The binder covered a mostly helical face of Cmr5, a protein of the CRISPR type III-B RAMP module, here from Clostridia. This surface ran from the N-terminal loop and first helix across a helix near the C-terminus, and mixed hydrophobic and basic side chains.

Target sequence: MGAIHDEMSKEAYEMVRKAGINNSEFRSLARAFPSMLQVNGLGNAIAFLYAKKNDQNKKDKKNEKDVKNVHDILYKEIECWTWRTLEHQQEEQAQKSENPKLPLDLMERITKLDSTGYRIYTDEIMHLCLWIKRFAEGMIKAEK

Starting antibody Fv: VH: QVQLQQPGTDLVKPGASVKLSCKASGYDFKYLIMHWVKQRPGQGLEWIGNIFPTTGNVNQNEKFKNKATLTVDKSSSTAYMHLSSLTSEDSAVYYCAITLPIVLYWGQGTTLTVSS VL: DIVMTQSQKFMSTSVGDRVSVTCKASQNVGFELAWYQQKPGQSPKALIYSITSRASGVPDRFTGSGSGTDFTLTISDVQSEDLTEYFCEQMNVLPVTFGGGTKLEIK

The two are predicted to dock like this:
């Protein structure tokens, strides 16, 4: 049991706040995603987000809005978090790099994981998404 | 270091109302959802509901929707549960607890006795 | 509501024994299954979360297992302080629901 104010819990709070307190679609996704990760596994759950984020972009073209693509929001939250916490630790060990690379795409990273890396990624993503679920339940209004 | 401080006992008469308190310290009150749980001897634990301190949003067990009202005072980092129309069935230990995100961290509980 | 059933309300055991407390959910609760210990006059204390993970400071003799709807808390090498009450809990679907409890007693 980690500290209550650890970096993951604070970051998950900010992720949900930025998604918006009226974003009921994000609330629904956040509530469903941990079970999707458990049942379908990491690769399939992330592929679901990947596919859905691209479908929303087509629809939003006519309305000039893509800020409501909740699958893209969650995908990027997971992508940035795992880059910072799982790949950044490796770069910190090799701190002599003067030009840090931009985050690699989450799907690309996942497809290259060995079994140990797959387990580490799955555990990290599950814990993050459980915090996101809790904050979404508490901060975002349910759909009518 | 995290503490959820609840009064140890409260004695009230049937038909009255009571406001139970839970004062939090050792964490930022707005970051964690506060839960309330009822325990009667021999009858296990019943979840009453929860409240998110920043928004005031409440998810409530339908069984308690006409019995319990959950509020917070963010300035004092204190959660409250108001129980109305008390009967002997309301005599129980009432816990506040916070989510960590899959398990609860519990206060010491308040023993409420409803007696003539 | 998800009903959490602990079919045995009392179990007799002896110090040094191995005992298993069972919990059955009325539907799949994912990984959001926890076990709590509650001593008389005290609040519940987390033992196991995510079905199998020990909470901080919990001795190795406590292990969790199961999947789907059937879950088990196993206590190996029972100690005298373990002769108390145990509850399962799910938080996957609101309302949060708890098992009815199982009290371990001296044989």
């Amino acid at each position: 049991m980690g500290a209550i104010h650890d970096e993951m819990s604070k970051e998950a709070y900010e992720m949900v706040r930025k998604a918006g307190i009226n974003n009921s679609e994000f609330r629904s996704l956040a509530r469903a995603f941990p079970s999707m990760l458990q049942v379908n596994g990491l690769g399939n759950a992330i592929a679901f987000l990947y596919a859905k984020k691209n479908d929303q972009n087509k629809k939003d073209k006519k309305n000039e809005k893509d800020v409501k693509n909740v699958h893209d929001i969650l995908y990027k939250e997971i992508e940035c978090w795992t880059w910072r916490t799982l790949e950044h630790q490796q770069e910190e060990q090799a701190q002599k790099s003067e030009n840090p690379k931009l985050p690699l795409d989450l799907m690309e990273r996942i497809t290259k994981l060995d079994s140990t890396g797959y387990r580490i990624y799955t555990d990290e993503i599950m814990h993050l998404c459980l915090w996101i679920k809790r904050f979404a339940e508490g901060m975002i209004k349910a759909e009518k | 270091q995290v503490q959820l401080q609840q009064p140890g006992t409260d004695l009230v008469k049937p038909g009255a109302s009571v406001k139970l308190s839970c004062k939090a310290s050792g964490y930022d009150f707005k970051y964690l959802i506060m839960h309330w749980v009822k325990q009667r001897p021999g009858q296990g634990l019943e979840w009453i509901g929860n409240i998110f301190p920043t928004t005031g949003n409440v998810n409530q067990n339908e069984k308690f929707k006409n019995k319990a009202t959950l509020t917070v005072d963010k300035s004092s980092s204190t959660a409250y549960m108001h129980l109305s129309s008390l009967t002997s069935e309301d005599s129980a230990v009432y816990y506040c607890a916070i989510t960590l995100p899959i398990v609860l961290y519990w206060g010491q509980g308040t023993t409420l006795t409803v007696s003539s | 509501d998800i009903v959490m059933t602990q079919s045995q309300k009392f179990m007799s055991t002896s110090v040094g024994d191995r005992v298993s407390v069972t919990c059955k959910a009325s539907q799949n609760v994912g990984f959001e299954l926890a076990w709590y210990q509650q001593k008389p006059g005290q609040s519940p204390k987390a033992l196991i979360y995510s079905i199998t993970s020990r909470a901080s400071g919990v001795p190795d003799r406590f292990t969790g297992s199961g999947s789907g709807t059937d879950f088990t808390l196993t206590i190996s090498d029972v100690q005298s302080e373990d002769l108390t009450e145990y509850f399962c809990e799910q938080m996957n679907v609101l309302p949060v629901t708890f098992g009815g409890g199982t009290k371990l007693e001296i044989k």

All structures and changes in binding came from computation, not from measurement. Binder residues are marked HC (heavy chain) or LC (light chain), and unmarked residues belong to the target. Numbering is sequential along each chain and follows no antibody scheme. Each design was built on and compared with the parent, the best design up to that point.

## Design 1

HC P101L/LC N92S appeared to impair predicted binding. In the parent, HC Pro101 in CDR-H3 lay against Leu130 and Trp131, with its backbone hydrogen-bonded to Arg134, while LC Asn92 in CDR-L3 hydrogen-bonded to Lys133. The variant could not be placed reliably on the target. Leucine may have loosened a loop that proline held in shape, or serine may have fallen short of Lys133.

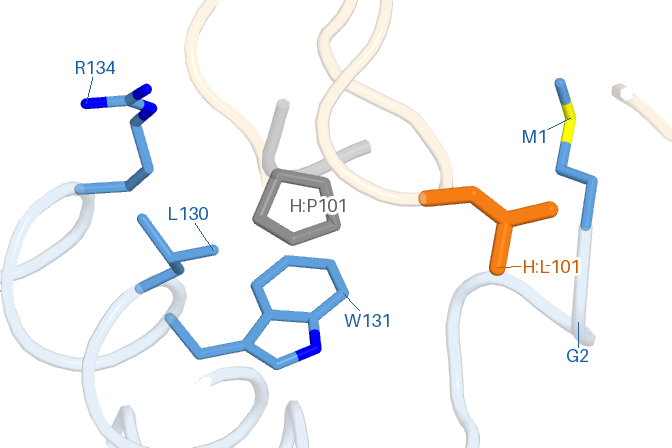
HC P101L overlaid on the parent's pose near Leu130, Trp131 and Arg134, with the old side chain gray, the new one orange and target residues blue. Dashes in these pictures mark polar contacts in a single prediction; some don't hold up in repeat predictions, and the text doesn't count them.

## Design 2

With HC Y31L/LC F31T, the predicted affinity stayed about where it was. In CDR-H1, HC Leu31 kept the tyrosine's contact with Tyr13 but lost Lys10. In CDR-L1, LC Thr31 kept Gln38 but lost Met126. LC Asn92 gained a hydrogen bond to Ser35, which may have offset the reduced packing. The pair was not carried forward.

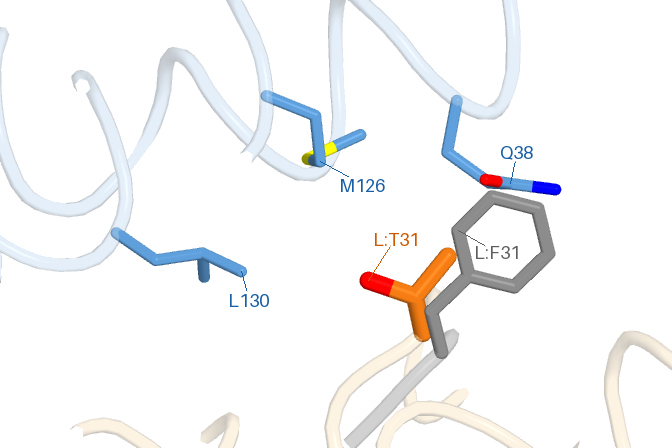
LC F31T with Gln38, Met126 and Leu130.

## Design 3

HC I33D/P101D was a predicted loss for binding. HC Ile33 in CDR-H1 had rested against Arg134 and Gly138, and HC Pro101 against Leu130 and Trp131. No dependable model of the complex emerged. Although Arg134 offered a positive charge nearby, burying carboxylates where nonpolar side chains had fitted was probably costly.

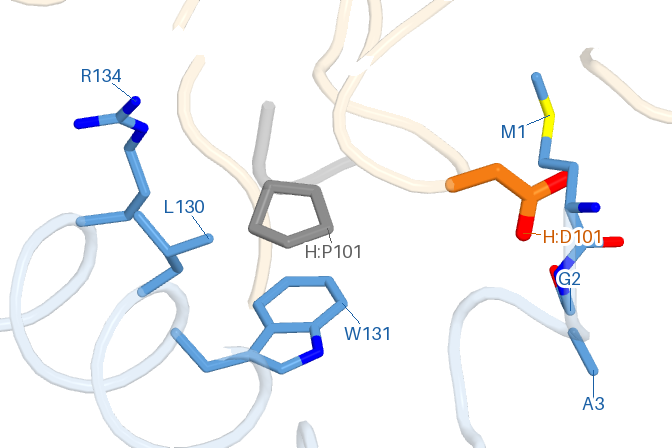
HC P101D overlaid on the parent's pose near Leu130, Trp131 and Arg134.

## Design 4

HC L32V/T99W likely disfavored complex formation, according to the prediction. HC Leu32 in CDR-H1 had touched Ile4 and Trp131, and HC Thr99 in CDR-H3 had sat against Arg134. The variant's position was uncertain. Valine may have left a gap, or tryptophan may have crowded the arginine.

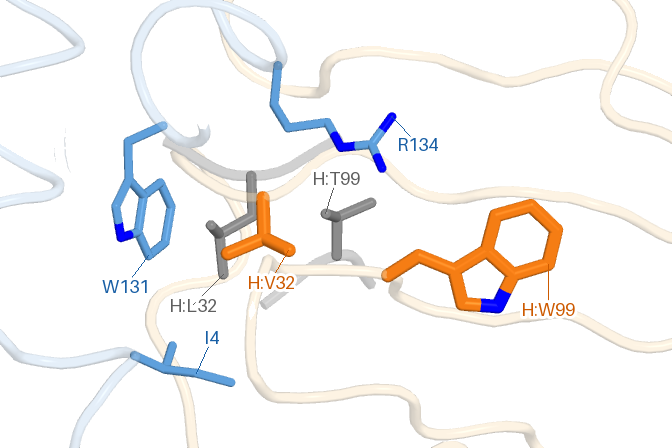
HC L32V/T99W with Ile4, Trp131 and Arg134.

## Design 5

HC T55N appeared to have little effect on modelled binding. HC Thr55 in CDR-H2 had hydrogen-bonded to the backbone of Gly138, and asparagine bonded to that of Met139 instead. Elsewhere, HC Val2 lost contact with Ile4, and HC Ile33 with Arg134. Either small polar side chain seemed to suit this stretch of backbone, and the parent was retained.

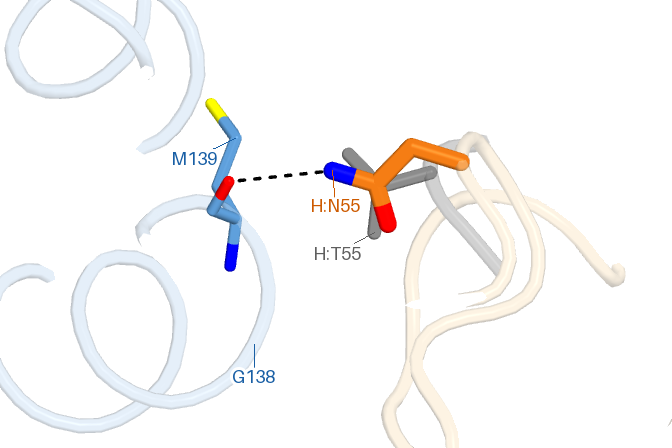
HC T55N with Gly138 and Met139.

## Design 6

With LC G30Y, the computed affinity fell. LC Gly30 in CDR-L1 had only grazed Gln38, and with tyrosine there the binder had no well-defined placement. The ring may not have fitted, or the loop may have needed a backbone conformation that glycine adopts more easily.

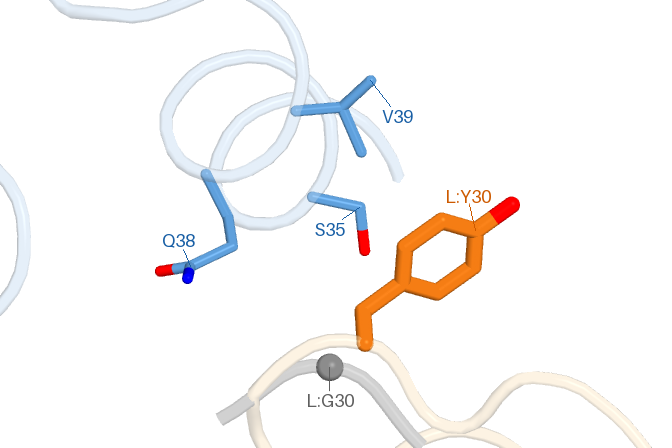
LC G30Y with Ser35, Gln38 and Val39.

## Design 7

LC E32Q was a loss for predicted binding. LC Glu32 in CDR-L1 had formed salt bridges with Lys133 and Arg134 and leaned on Leu130. Glutamine is nearly the same shape but neutral, and it gave no reliable complex, which suggested that the negative charge mattered.

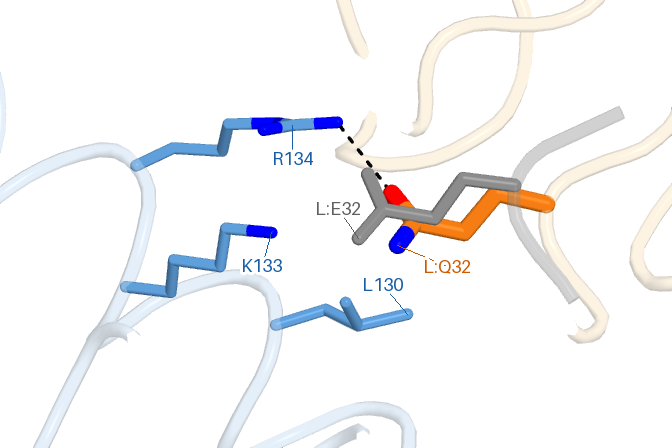
LC E32Q with Leu130, Lys133 and Arg134.

## Design 8

In the prediction, LC E32S likely disfavored complex formation. Serine lacked both the charge that paired LC Glu32 with Lys133 and Arg134 and the length that brought it to Leu130. The binding geometry was again uncertain. Both neutral replacements thus pointed to a need for an acid here.

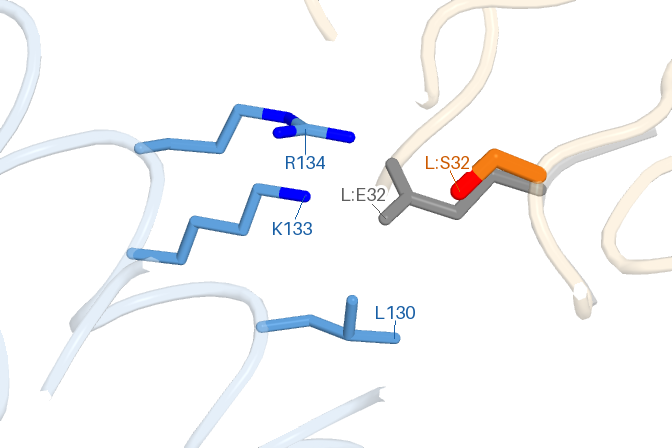
LC E32S overlaid on the parent's pose near Leu130, Lys133 and Arg134.

## Design 9

HC F52W appeared to impair computed binding. HC Phe52 in CDR-H2 had nestled among Tyr13, Phe135, Gly138 and Met139, a largely nonpolar patch where glycine lets a ring lie close to the helix. Tryptophan yielded no convincing arrangement, perhaps because its larger ring system did not fit.

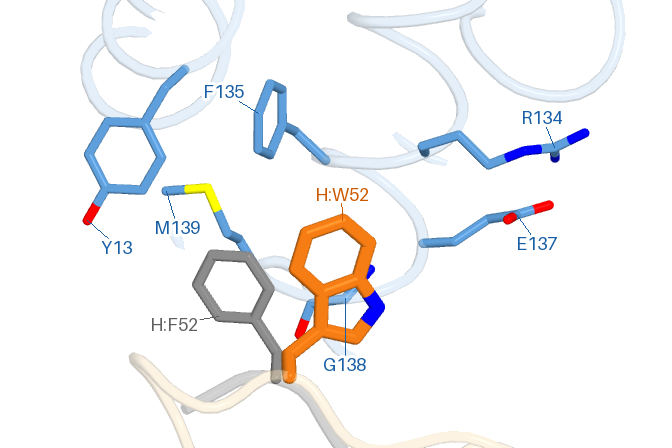
HC F52W with Tyr13, Phe135, Gly138 and Met139.

## Design 10

With HC I98W/LC M91D, the expected affinity hardly moved. HC Ile98 in CDR-H3 had brushed Ile4, and tryptophan found no consistent partner. In CDR-L3, LC Asp91 replaced methionine's packing on Arg134 with a salt bridge and a backbone hydrogen bond. The binder shifted, bringing HC Tyr27 against Asp6 but separating HC Val2 from Ile4, HC Leu32 from Trp131 and HC Phe52 from Tyr13. Gains and losses may have cancelled, and the pair was not kept.

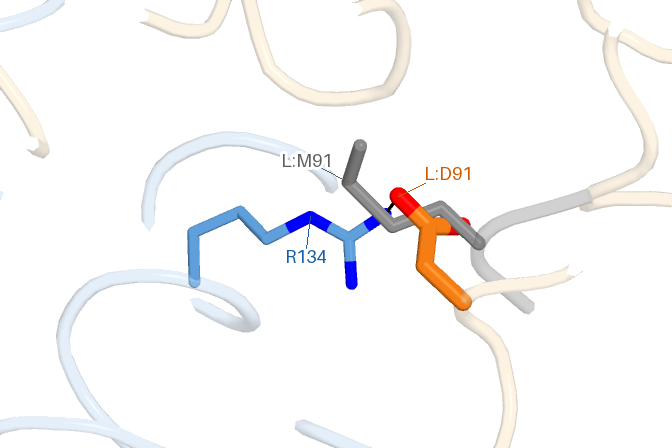
LC M91D with Arg134.

## Design 11

HC G26I was a predicted gain for binding. Neither glycine nor isoleucine at this CDR-H1 position made lasting contact with the target. HC Leu32 even lost Trp131, and HC Phe52 lost Tyr13 and Met139, so the contacts did not explain the gain. This design became the parent.

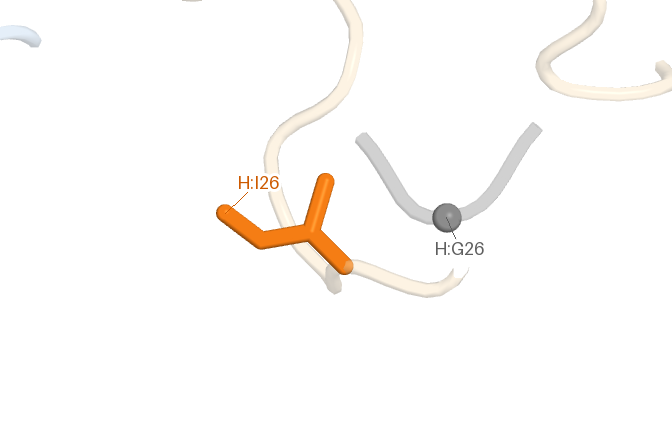
HC G26I, with no target residue close enough to be drawn.

## Design 12

HC P101L/I102R likely disfavored complex formation, and the predicted penalty was large. Both CDR-H3 residues had lain against Leu130, with HC Pro101 also engaging Trp131 and Arg134. The complex could not be modelled with confidence. Arginine put a positive charge beside a hydrophobic patch on an already basic helix, but losing the proline could equally have been responsible.

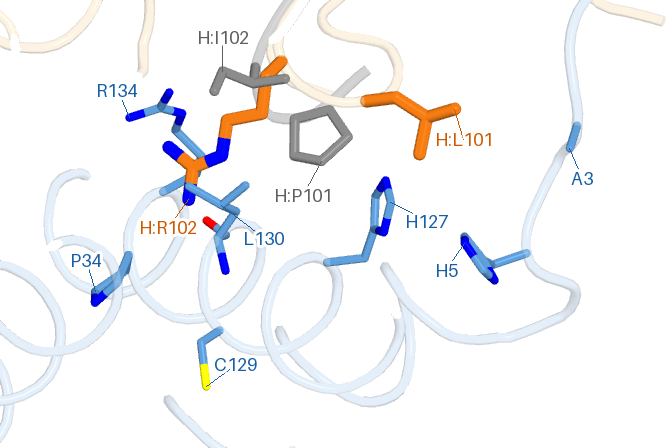
HC P101L/I102R overlaid on the parent's pose near His127, Leu130 and Arg134.

## Design 13

HC I102F appeared to improve predicted binding. Isoleucine had reached only Leu130, whereas phenylalanine spread across Met126, His127 and Leu130. HC Thr99 also gained contact with Trp131. The broad, flat ring probably covered this part of the helix more fully. The substitution joined HC G26I in the new parent.

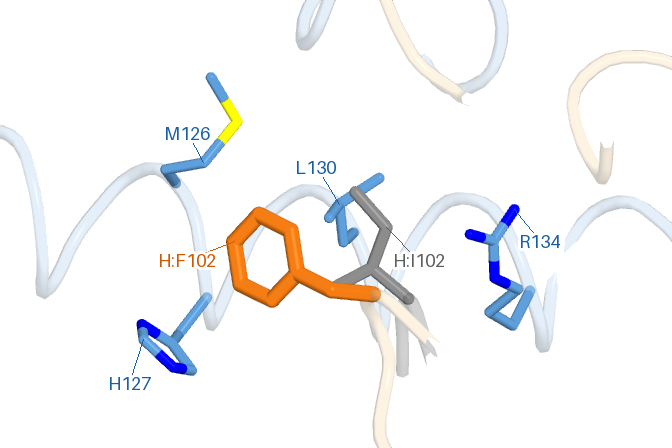
HC I102F with Met126, His127 and Leu130.

## Design 14

With HC I26G/T55N, the modelled affinity rose. HC position 26 returned to glycine and still had no stable contact. HC Thr55 had by now only skimmed Tyr13, and asparagine lightly touched Gly138 and Met139. The clearer change was at HC Tyr27 in CDR-H1, which gained packing on Ile4 and hydrogen bonds to Ser9 and the Asp6 backbone. Meanwhile HC Tyr31 lost a backbone hydrogen bond to Ser9, and HC Thr99 lost Trp131.

The gain may have come indirectly through HC Tyr27, but neither substitution could be credited alone. Earlier, HC T55N had been about neutral and isoleucine at HC position 26 had been favored, so their effects seemed to depend on context. This design became the parent.

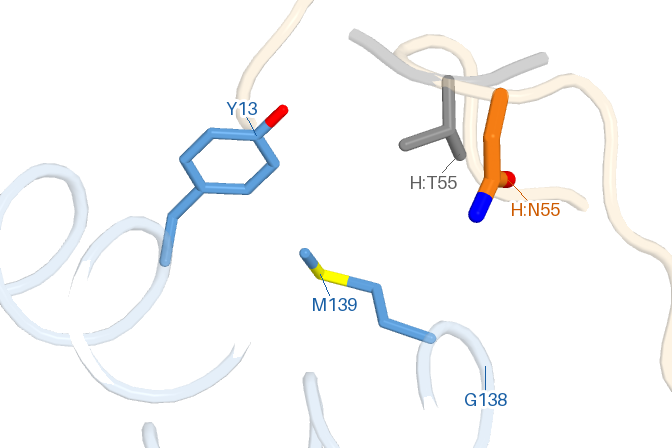
HC T55N with Tyr13, Gly138 and Met139.

## Design 15

HC T99I/LC F31W was a large loss for predicted binding. HC Thr99 had abutted Arg134, and LC Phe31 had fitted among Pro34, Ser35, Gln38 and Met126. No trustworthy placement was found. Both substitutions added bulk, so crowding at either site was plausible.

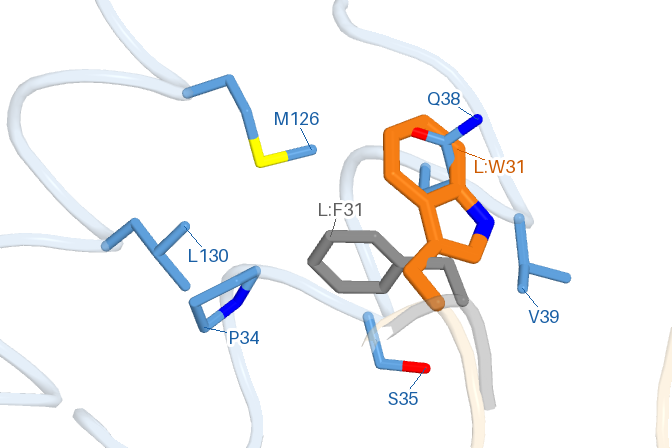
LC F31W overlaid on the parent's pose near Pro34, Ser35, Gln38 and Met126.

## Design 16

HC F52L/LC M91G likely disfavored complex formation, by a wide computed margin. HC Leu52 kept Phe135 but traded Gly138 for Met139. LC Gly91 kept the backbone hydrogen bond to Arg134 but had no side chain to lay against it. HC Leu32 regained Trp131, while HC Tyr27 lost its hold on Asp6 and Ser9. Reduced packing at either substituted site may have loosened the wider interface.

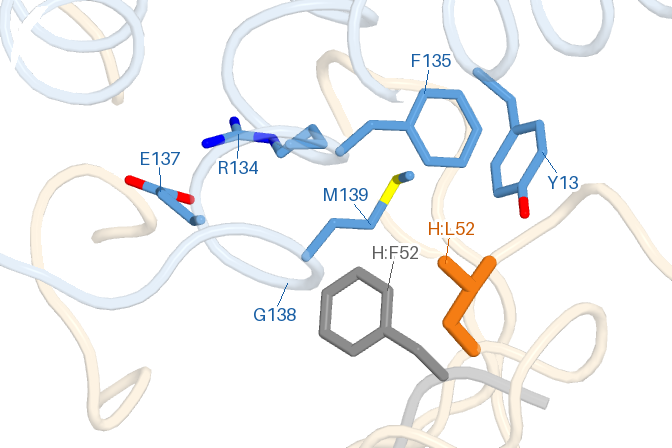
HC F52L with Phe135, Gly138 and Met139.

## Design 17

HC I33V appeared to impair predicted binding severely. Isoleucine had pressed against Arg134 and Phe135, whereas valine, one carbon smaller, made only glancing contact with Arg134 and Gly138. The binder shifted, and HC Tyr27 again lost Asp6 and Ser9. New contacts of HC Leu32 with Ile4, and of HC Phe52 and HC Asn55 with Met139, did not compensate. The isoleucine probably helped to seat the whole binder.

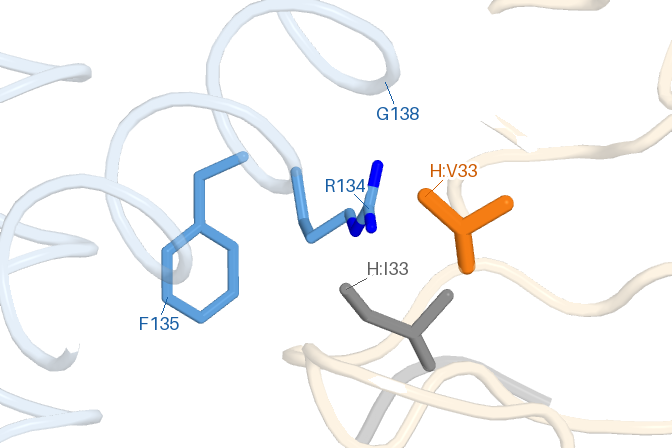
HC I33V with Arg134, Phe135 and Gly138.

## The best design and what the target favored

Design 14 was the best overall and differed from the start only by HC T55N/I102F. It was predicted to bind far better than the starting Fv, with a confidently modelled interface.

Final sequence: VH: QVQLQQPGTDLVKPGASVKLSCKASGYDFKYLIMHWVKQRPGQGLEWIGNIFPTNGNVNQNEKFKNKATLTVDKSSSTAYMHLSSLTSEDSAVYYCAITLPFVLYWGQGTTLTVSS VL: DIVMTQSQKFMSTSVGDRVSVTCKASQNVGFELAWYQQKPGQSPKALIYSITSRASGVPDRFTGSGSGTDFTLTISDVQSEDLTEYFCEQMNVLPVTFGGGTKLEIK

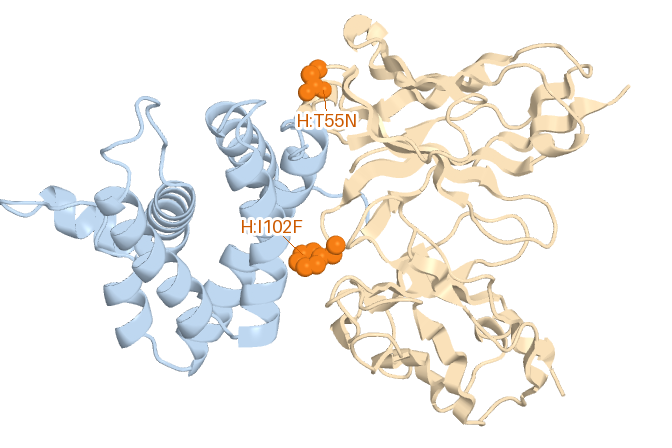
The final complex, with the target pale blue, the binder pale orange and the side chains of HC T55N/I102F as orange spheres.

The predictions favored a binder that surrounded Lys133 and Arg134 with an acid at LC position 32 and close packing from HC Ile33, HC Thr99, HC Pro101 and LC Met91, supported by hydrogen bonds from LC Asn92. On either side, they favored phenylalanine: at HC position 102 over Met126, His127 and Leu130, and at HC position 52 over Phe135 and Gly138. The best design also held the first helix through HC Tyr27, although that residue was never varied. HC position 55 accepted either threonine or asparagine, and position 31 of both chains tolerated smaller residues when the two were changed together.

The single substitutions argued against neutralizing LC Glu32, shortening HC Ile33, and enlarging HC Phe52 or LC Gly30. Replacing HC Pro101, adding bulk at HC Thr99 and putting charge on the hydrophobic patch around Leu130 were also disfavored in the predictions, though each was seen only alongside another substitution.